Interviewer: The site on this target, signal recognition particle 19 kDa protein from a Candidatus Bathyarchaeota archaeon, mixes exposed tryptophans with arginines. How does a nanobody cover large aromatic rings while accommodating positive charge next door?

The target sequence is: MKLKNRVIVWLVYLDSKRSRRSGRRLPRDIAVDNPKLEELIEAAKKLNLNPEAYPNKAYPRSWWDETGYIIVDKKWPKQELLKKLAEEIAKIRIDKSKMISR

The starting nanobody is: EVQLVESGGGLVQPGGSLRLSCAASGRTFSTFSTGWYRQAPGKGRELVAGITNDGGSTGYADSVKGRFTISRDNAKNTLYLQMNSLRPEDTAVYYCAFIEFNYGELHPSRKYYWGQGTLVTVSS

Co-folded model of the target and the binder:
């Protein structure tokens, strides 16, 4: 088996506007401003992580927001995985800015 | 297994204030995230405000931000909603909710426990 386990990635893990108590797990300067689940899915696909998305789920520390999570292949330690996902979202935003904004 | 009793509803004029309480019994209150929902006649139940089990984070519906304050007292097993600057559109049955999260698997789930509700009427 090339991949041995799967890991849950809550969208809030990557959100620079949230406190760590509310779920953020990256430093704010690496995290993403107001991330969207669709961006996280796209980032995971680009990194070949075989994402499964669950959009109507809420992180317990912010249970009033159904921001969702994905389940992905754990190709890296979890902290590195989160950093790579955040960086890929940033790249996606830059690429879309070049294509949409004129 | 858990019992929730709301109180504090009633008739109030626009611009007035009410404080709702939700008393919990039967299980450890401090293990639950909790919140207030409301249901106006002919409408679905909507979230008003939420709070974490330790009180460290809160969230509000846009329609009540700045007017309503959720709080909890874990020593008294009580959830509160302070409602200020009440408007006719706040008229609804208000329900407290306790939320139990299950994390033992990749597909986390949650279970809701509901009170019977308390009616709030805002009318001149």
């Amino acid at each position: 088996m090339k991949l041995k386990n799967r890991v849950i990635v809550w969208l809030v893990y990557l959100d620079s506007k949230r406190s760590r108590r509310s779920g953020r797990r990256l430093p704010r300067d690496i995290a993403v401003d107001n991330p969207k689940l669709e961006e996280l899915i796209e980032a995971a696909k680009k990194l070949n992580l075989n994402p499964e998305a669950y959009p109507n789920k809420a992180y317990p520390r912010s249970w009033w927001d159904e921001t969702g999570y994905i389940i992905v292949d754990k190709k890296w330690p979890k902290q590195e995985l989160l950093k790579k996902l955040a960086e890929e979202i940033a790249k996606i935003r830059i690429d879309k800015s070049k294509m949409i904004s004129r | 297994e858990v019992q929730l009793v709301e109180s504090g509803g009633g008739l109030v004029q626009p611009g007035g204030s009410l404080r709702l309480s939700c008393a919990a019994s039967g299980r450890t209150f401090s293990t639950f995230s909790t919140g207030w929902y409301r249901q106006a006649p002919g409408k679905g139940r909507e979230l008003v405000a939420g709070i974490t089990n330790d009180g460290g984070s809160t969230g509000y519906a846009d329609s009540v931000k700045g007017r309503f304050t959720i709080s909890r007292d874990n020593a008294k097993n009580t959830l509160y909603l302070q409602m200020n600057s009440l408007r006719p559109e706040d008229t609804a049955v208000y329900y407290c909710a306790f939320i139990e999260f299950n994390y033992g698997e990749l597909h986390p789930s949650r279970k809701y426990y509901w009170g019977q509700g308390t009616l709030v009427t805002v009318s001149s």

Designer: It begins by surrounding the rings. The binder's S33, Y37, L47, I99 and F101 lie against target W63, and its I51 makes a backbone hydrogen bond to that residue. Binder L47, T52 and S57 cover target W64, while binder D54 pairs with target R21 and R61. Numbering runs sequentially along each chain, with no antibody scheme. All structures and effects on binding here are computed, judged from a modelled interface rather than measured.

Interviewer: Each variant is compared with the parent, the best design so far. What does G35D in CDR1 do?

Designer: It is predicted to be harmful, so the starting design stays. Binder G35 only grazes target W63, and with aspartate there the complex has no reliable modelled arrangement. A charge beside that ring may be hard to bury.

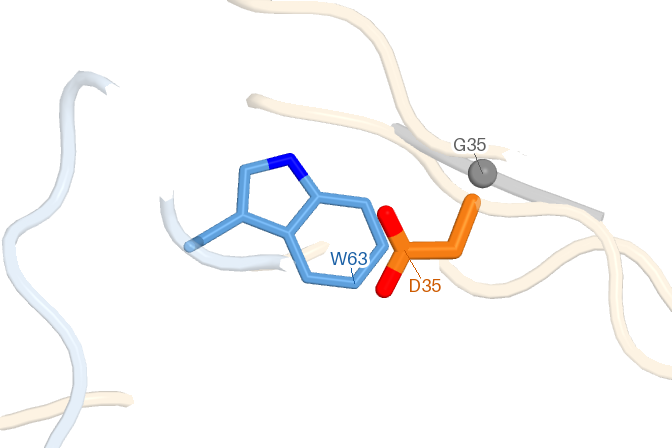
G35D near target W63, with the variant laid onto the parent's pose, the old residue in gray, the new in orange and the target in blue. Here and below, any dashes link polar atoms that lie close in one sampled model; the text follows the consensus of the predictions, so the two can differ.

Interviewer: And S33H, in the same loop?

Designer: The prediction is helpful, and this variant becomes the parent. Serine touches only target W63, whereas histidine reaches P60 as well. Its flat ring probably covers the proline and tryptophan surfaces better than a small hydroxyl group can.

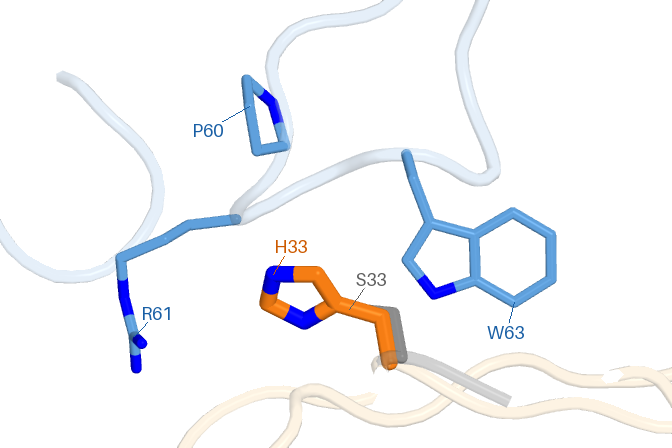
S33H with target P60, R61 and W63.

Interviewer: What about its neighbor, T34Y?

Designer: That is predicted to be harmful and is dropped. Threonine has little contact with target W63, and tyrosine leaves the placement of the binder uncertain. This position usually faces into a nanobody's core, so a large ring might distort the loop.

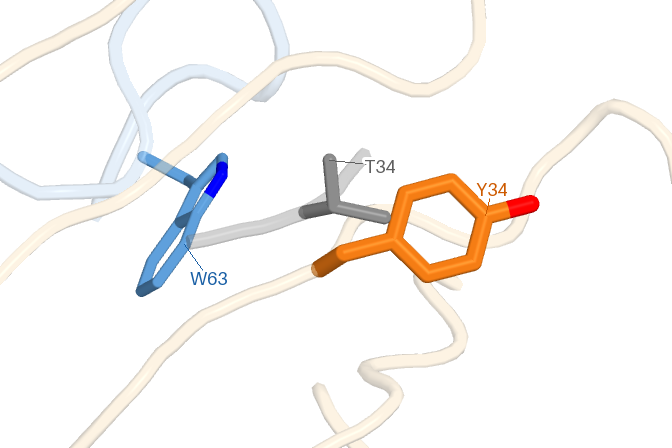
T34Y near target W63.

Interviewer: How does I99Y in CDR3 fare?

Designer: It is predicted to be very harmful, and isoleucine stays. Binder I99 rests on target W63, but no convincing complex emerges with tyrosine. I infer that this space suits a compact nonpolar group better than a long ring with a polar tip.

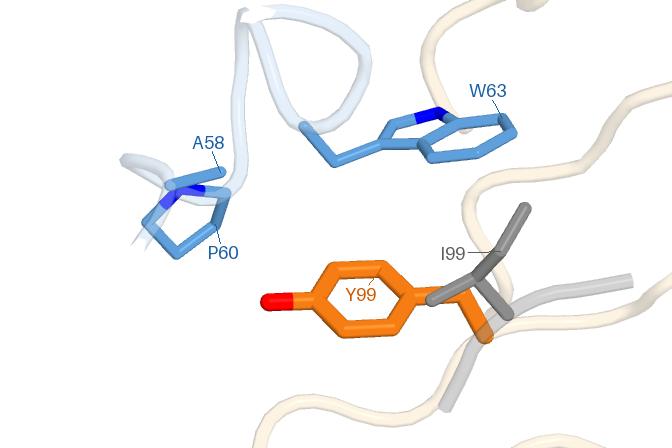
I99Y with target A58, P60 and W63.

Interviewer: What happens with G59W in CDR2?

Designer: This change is predicted to be helpful and is carried forward. Glycine hardly reaches target W64, while tryptophan lies against it, plausibly covering aromatic surface that was exposed. Elsewhere, binder L106 picks up contacts with target R6 and V7, and binder S57 loses its hydrogen bond to target S22.

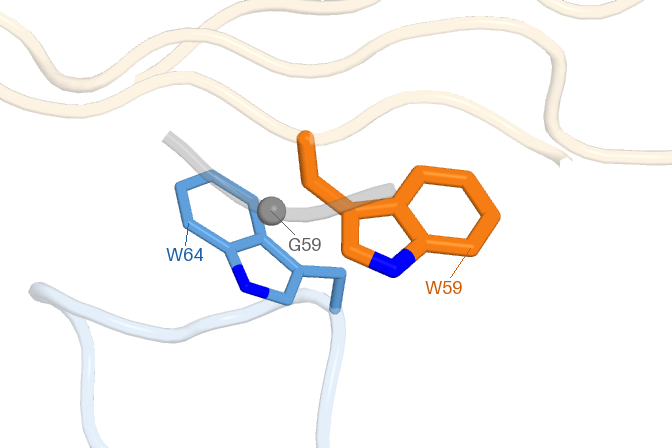
G59W with target W64.

Interviewer: What about T34S+G56D+G104D+Y112D, spread over all three CDRs?

Designer: Together they are predicted to be helpful, and all four enter the parent. Binder G56 only skims target R21 and R61, whereas D56 lies against R21 and forms salt bridges with both. Position 34 still grazes target W63, position 104 has no lasting contact either way, and position 112 gives up a faint touch on W63. Binder R110 also loses its salt bridge to target E66. Pairing an acid with the arginines is an appealing explanation, but no single change can take the credit.

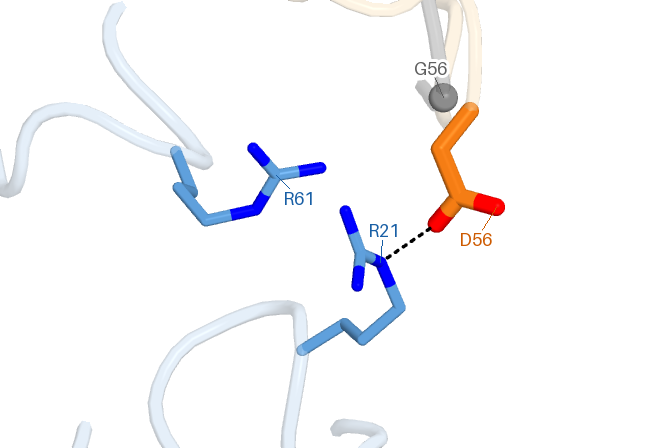
G56D with target R21 and R61.

Interviewer: Does N102D in CDR3 make a difference?

Designer: It is predicted to be harmless, with no real gain, so the parent keeps asparagine. Neither residue holds a contact with the target. Added negative charge seems to do little without a partner in reach.

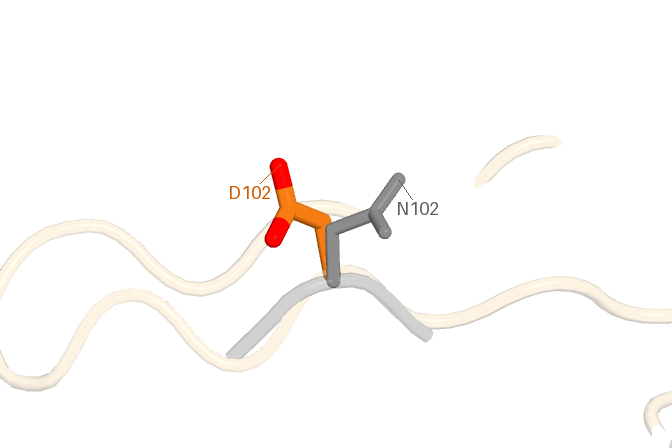
N102D, with no target residue close enough to draw.

Interviewer: And G50V, in CDR2?

Designer: The prediction is strongly harmful, so glycine remains. Valine presses on target W63 and W64, which glycine only brushes. However, binder I51 loses its backbone hydrogen bond to W63, binder S57 leaves W64, and binder L106 leaves target I71. The branched side chain appears to hold the tryptophans away from the binder's backbone, so a new contact can cost more than it brings.

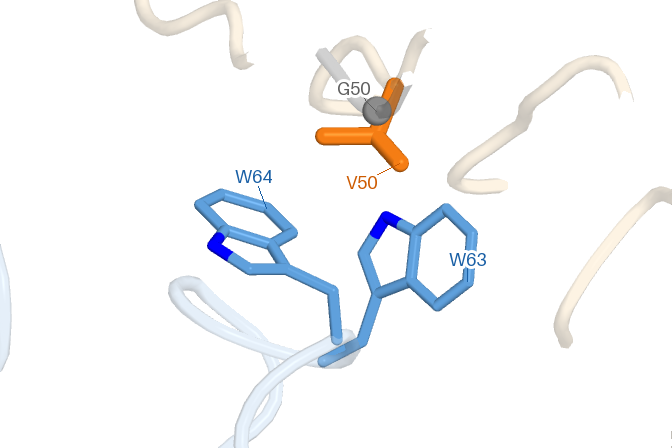
G50V with target W63 and W64.

Interviewer: What does T52M do in that loop?

Designer: It is predicted to be harmful and is set aside. Threonine sits against target R61 and W64, and methionine adds W63. Meanwhile binder H33 comes off target P60, binder Y37 comes off W63, and the backbone hydrogen bond from binder I51 disappears. The longer chain probably shifts W63 out of its seat.

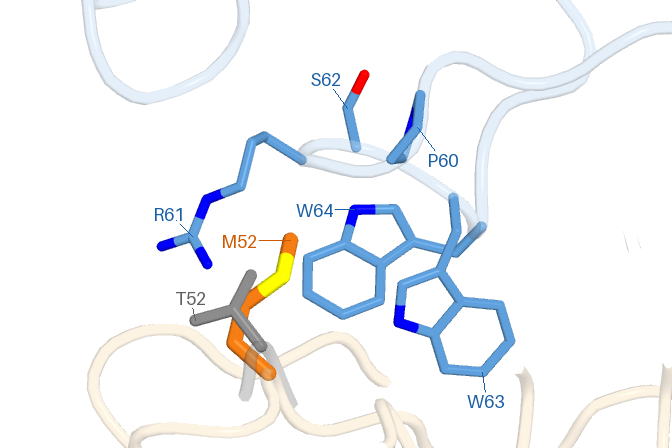
T52M with target P60, R61, S62, W63 and W64.

Interviewer: How about P108V in CDR3?

Designer: This one is predicted to be harmless, about level with the parent, which keeps proline. Proline lies on target I8, W10 and Y69. Valine holds the two aromatics, loses I8 and gains a backbone hydrogen bond to target K57. Those differences may roughly cancel.

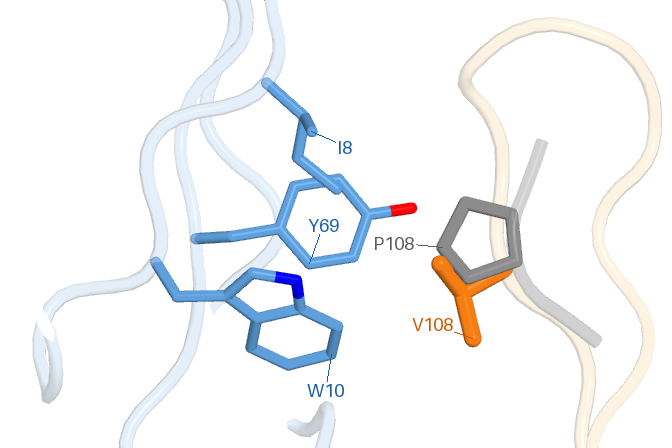
P108V with target I8, W10 and Y69.

Interviewer: Back in CDR2, what about G50Y?

Designer: It is predicted to be severely harmful, and glycine again stays. Its light touch on target W63 and W64 gives way to a complex with no dependable pose. Together with the valine result, this suggests that the tryptophans need the room glycine leaves.

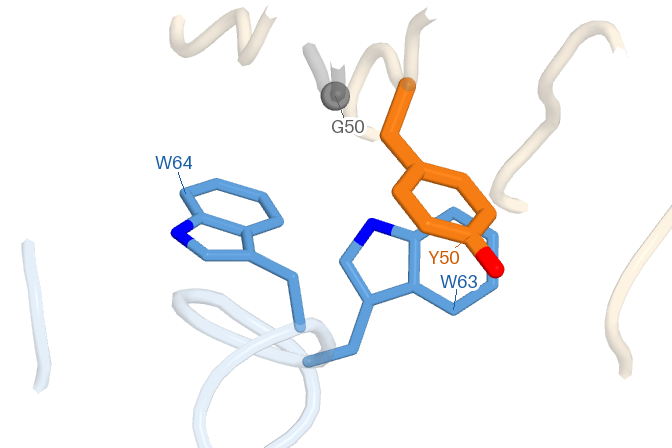
G50Y with target W63 and W64.

Interviewer: And D54E, also in CDR2?

Designer: The predicted effect is neutral, and aspartate is retained. Binder D54 forms salt bridges with target R21 and R61, while the longer glutamate keeps only R21. Perhaps that loss is tolerated because binder D56 also pairs with these arginines in the parent.

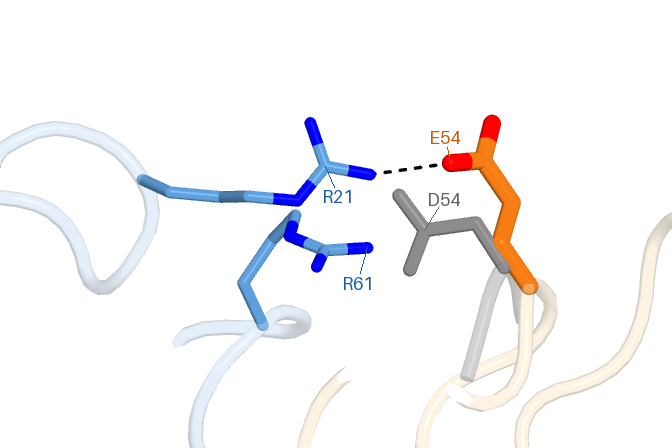
D54E with target R21 and R61.

Interviewer: What comes of S34R+G35S+D56S+Y103F?

Designer: The combination is predicted to be very harmful, and none of it is kept. Binder S56 still touches target R21 but lacks both of aspartate's salt bridges. Binder S35 now presses on target W63, R34 grazes it as serine does, and position 103 has no lasting contact with either ring. As with T52M, binder H33 loses target P60, and binder Y37 and I51 lose their hold on W63. Crowding and lost charge pairing could both contribute, but the changes cannot be separated.

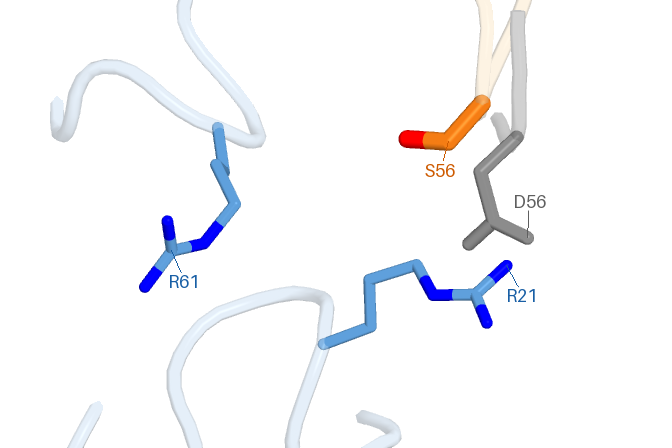
D56S with target R21 and R61.

Interviewer: What about Y103G on its own, in CDR3?

Designer: It is predicted to be helpful and gives a new parent. Binder Y103 touches target P60 in the starting design, but by now it has no stable contact, and neither does glycine. The contacts do not explain the gain. Glycine might let the loop settle more easily, though that is a guess.

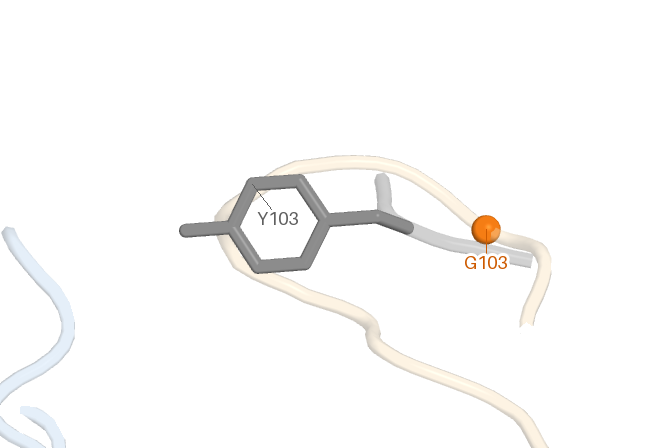
Y103G, with the old binder laid onto the new pose and no target residue close enough to draw.

Interviewer: How does H33L+D54S+T58S+L106I turn out?

Designer: That set is predicted to be highly harmful, so the parent stands. In the parent, binder H33 covers target P60 and W63, D54 pairs with target R61, T58 skims target W64, and L106 spans target R6, V7, I8 and I71. The variant has no trustworthy pose. Three well-connected positions change at once, so I cannot blame any one.

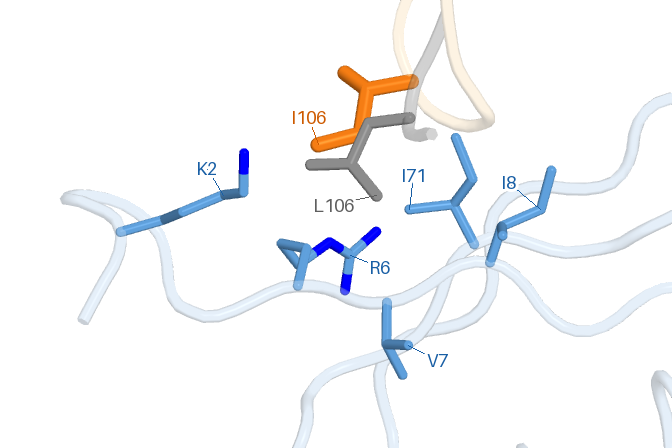
L106I with target K2, R6, V7, I8 and I71, the variant laid onto the parent's pose.

Interviewer: And P108F in CDR3?

Designer: It is predicted to be harmful, and proline stays. Phenylalanine keeps target W10 and Y69 and reaches P60, but it loses target I8, as does binder L106. Valine also gives up I8 at no clear cost, so the likelier problem is that the larger ring displaces the neighboring loop residues.

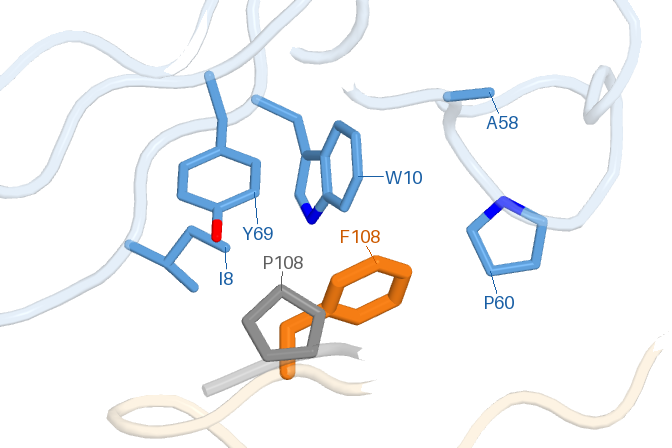
P108F with target I8, W10, A58, P60 and Y69.

Interviewer: Which design comes out best overall?

Designer: The one carrying S33H+T34S+G56D+G59W+Y103G+G104D+Y112D. It is predicted to be far better than the start, although confidence in its modelled interface is only moderate.

Its sequence is: EVQLVESGGGLVQPGGSLRLSCAASGRTFSTFHSGWYRQAPGKGRELVAGITNDGDSTWYADSVKGRFTISRDNAKNTLYLQMNSLRPEDTAVYYCAFIEFNGDELHPSRKDYWGQGTLVTVSS

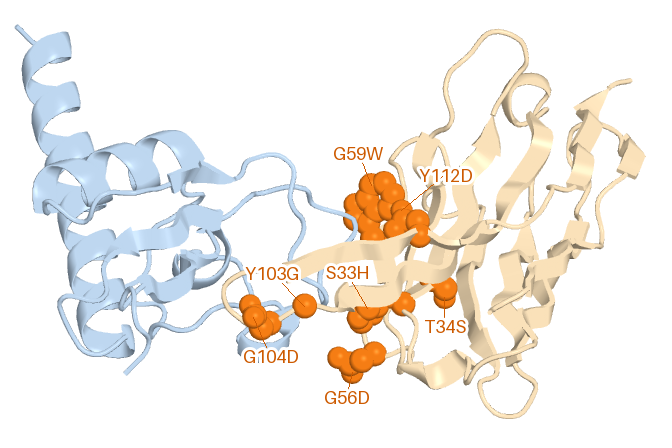
The whole final complex, with the target in pale blue, the binder in pale orange and side chains that differ from the start as orange spheres.

Interviewer: So what does this target want from a binder?

Designer: The predictions favor a close fit around target W63 and W64. Binder H33 and F101 supply rings against P60 and W63, with Y37, L47 and a compact I99 completing the enclosure. Binder W59 adds an aromatic face against W64. Glycine at 50 and a short T52 appear to leave room for the backbone hydrogen bond from I51.

Beside that pocket, the favored design has acids at binder 54 and 56, paired with target R61 and R21 respectively, and glutamate is tolerated at 54. Binder N53 hydrogen-bonds to target R61, and binder E105 pairs with target K78. On the target's strands, binder L106 covers R6, V7, I8 and I71, while a small nonpolar residue at 108, proline or valine, suits W10 and Y69. Glycine is preferred to tyrosine at binder 103, for reasons that remain unclear.

The predictions argue against aspartate at binder 35, large rings at 34, 99 or 108, methionine at 52 and added bulk at 50. Extra size seems to pay where it covers open target surface while leaving the existing fit around W63 intact.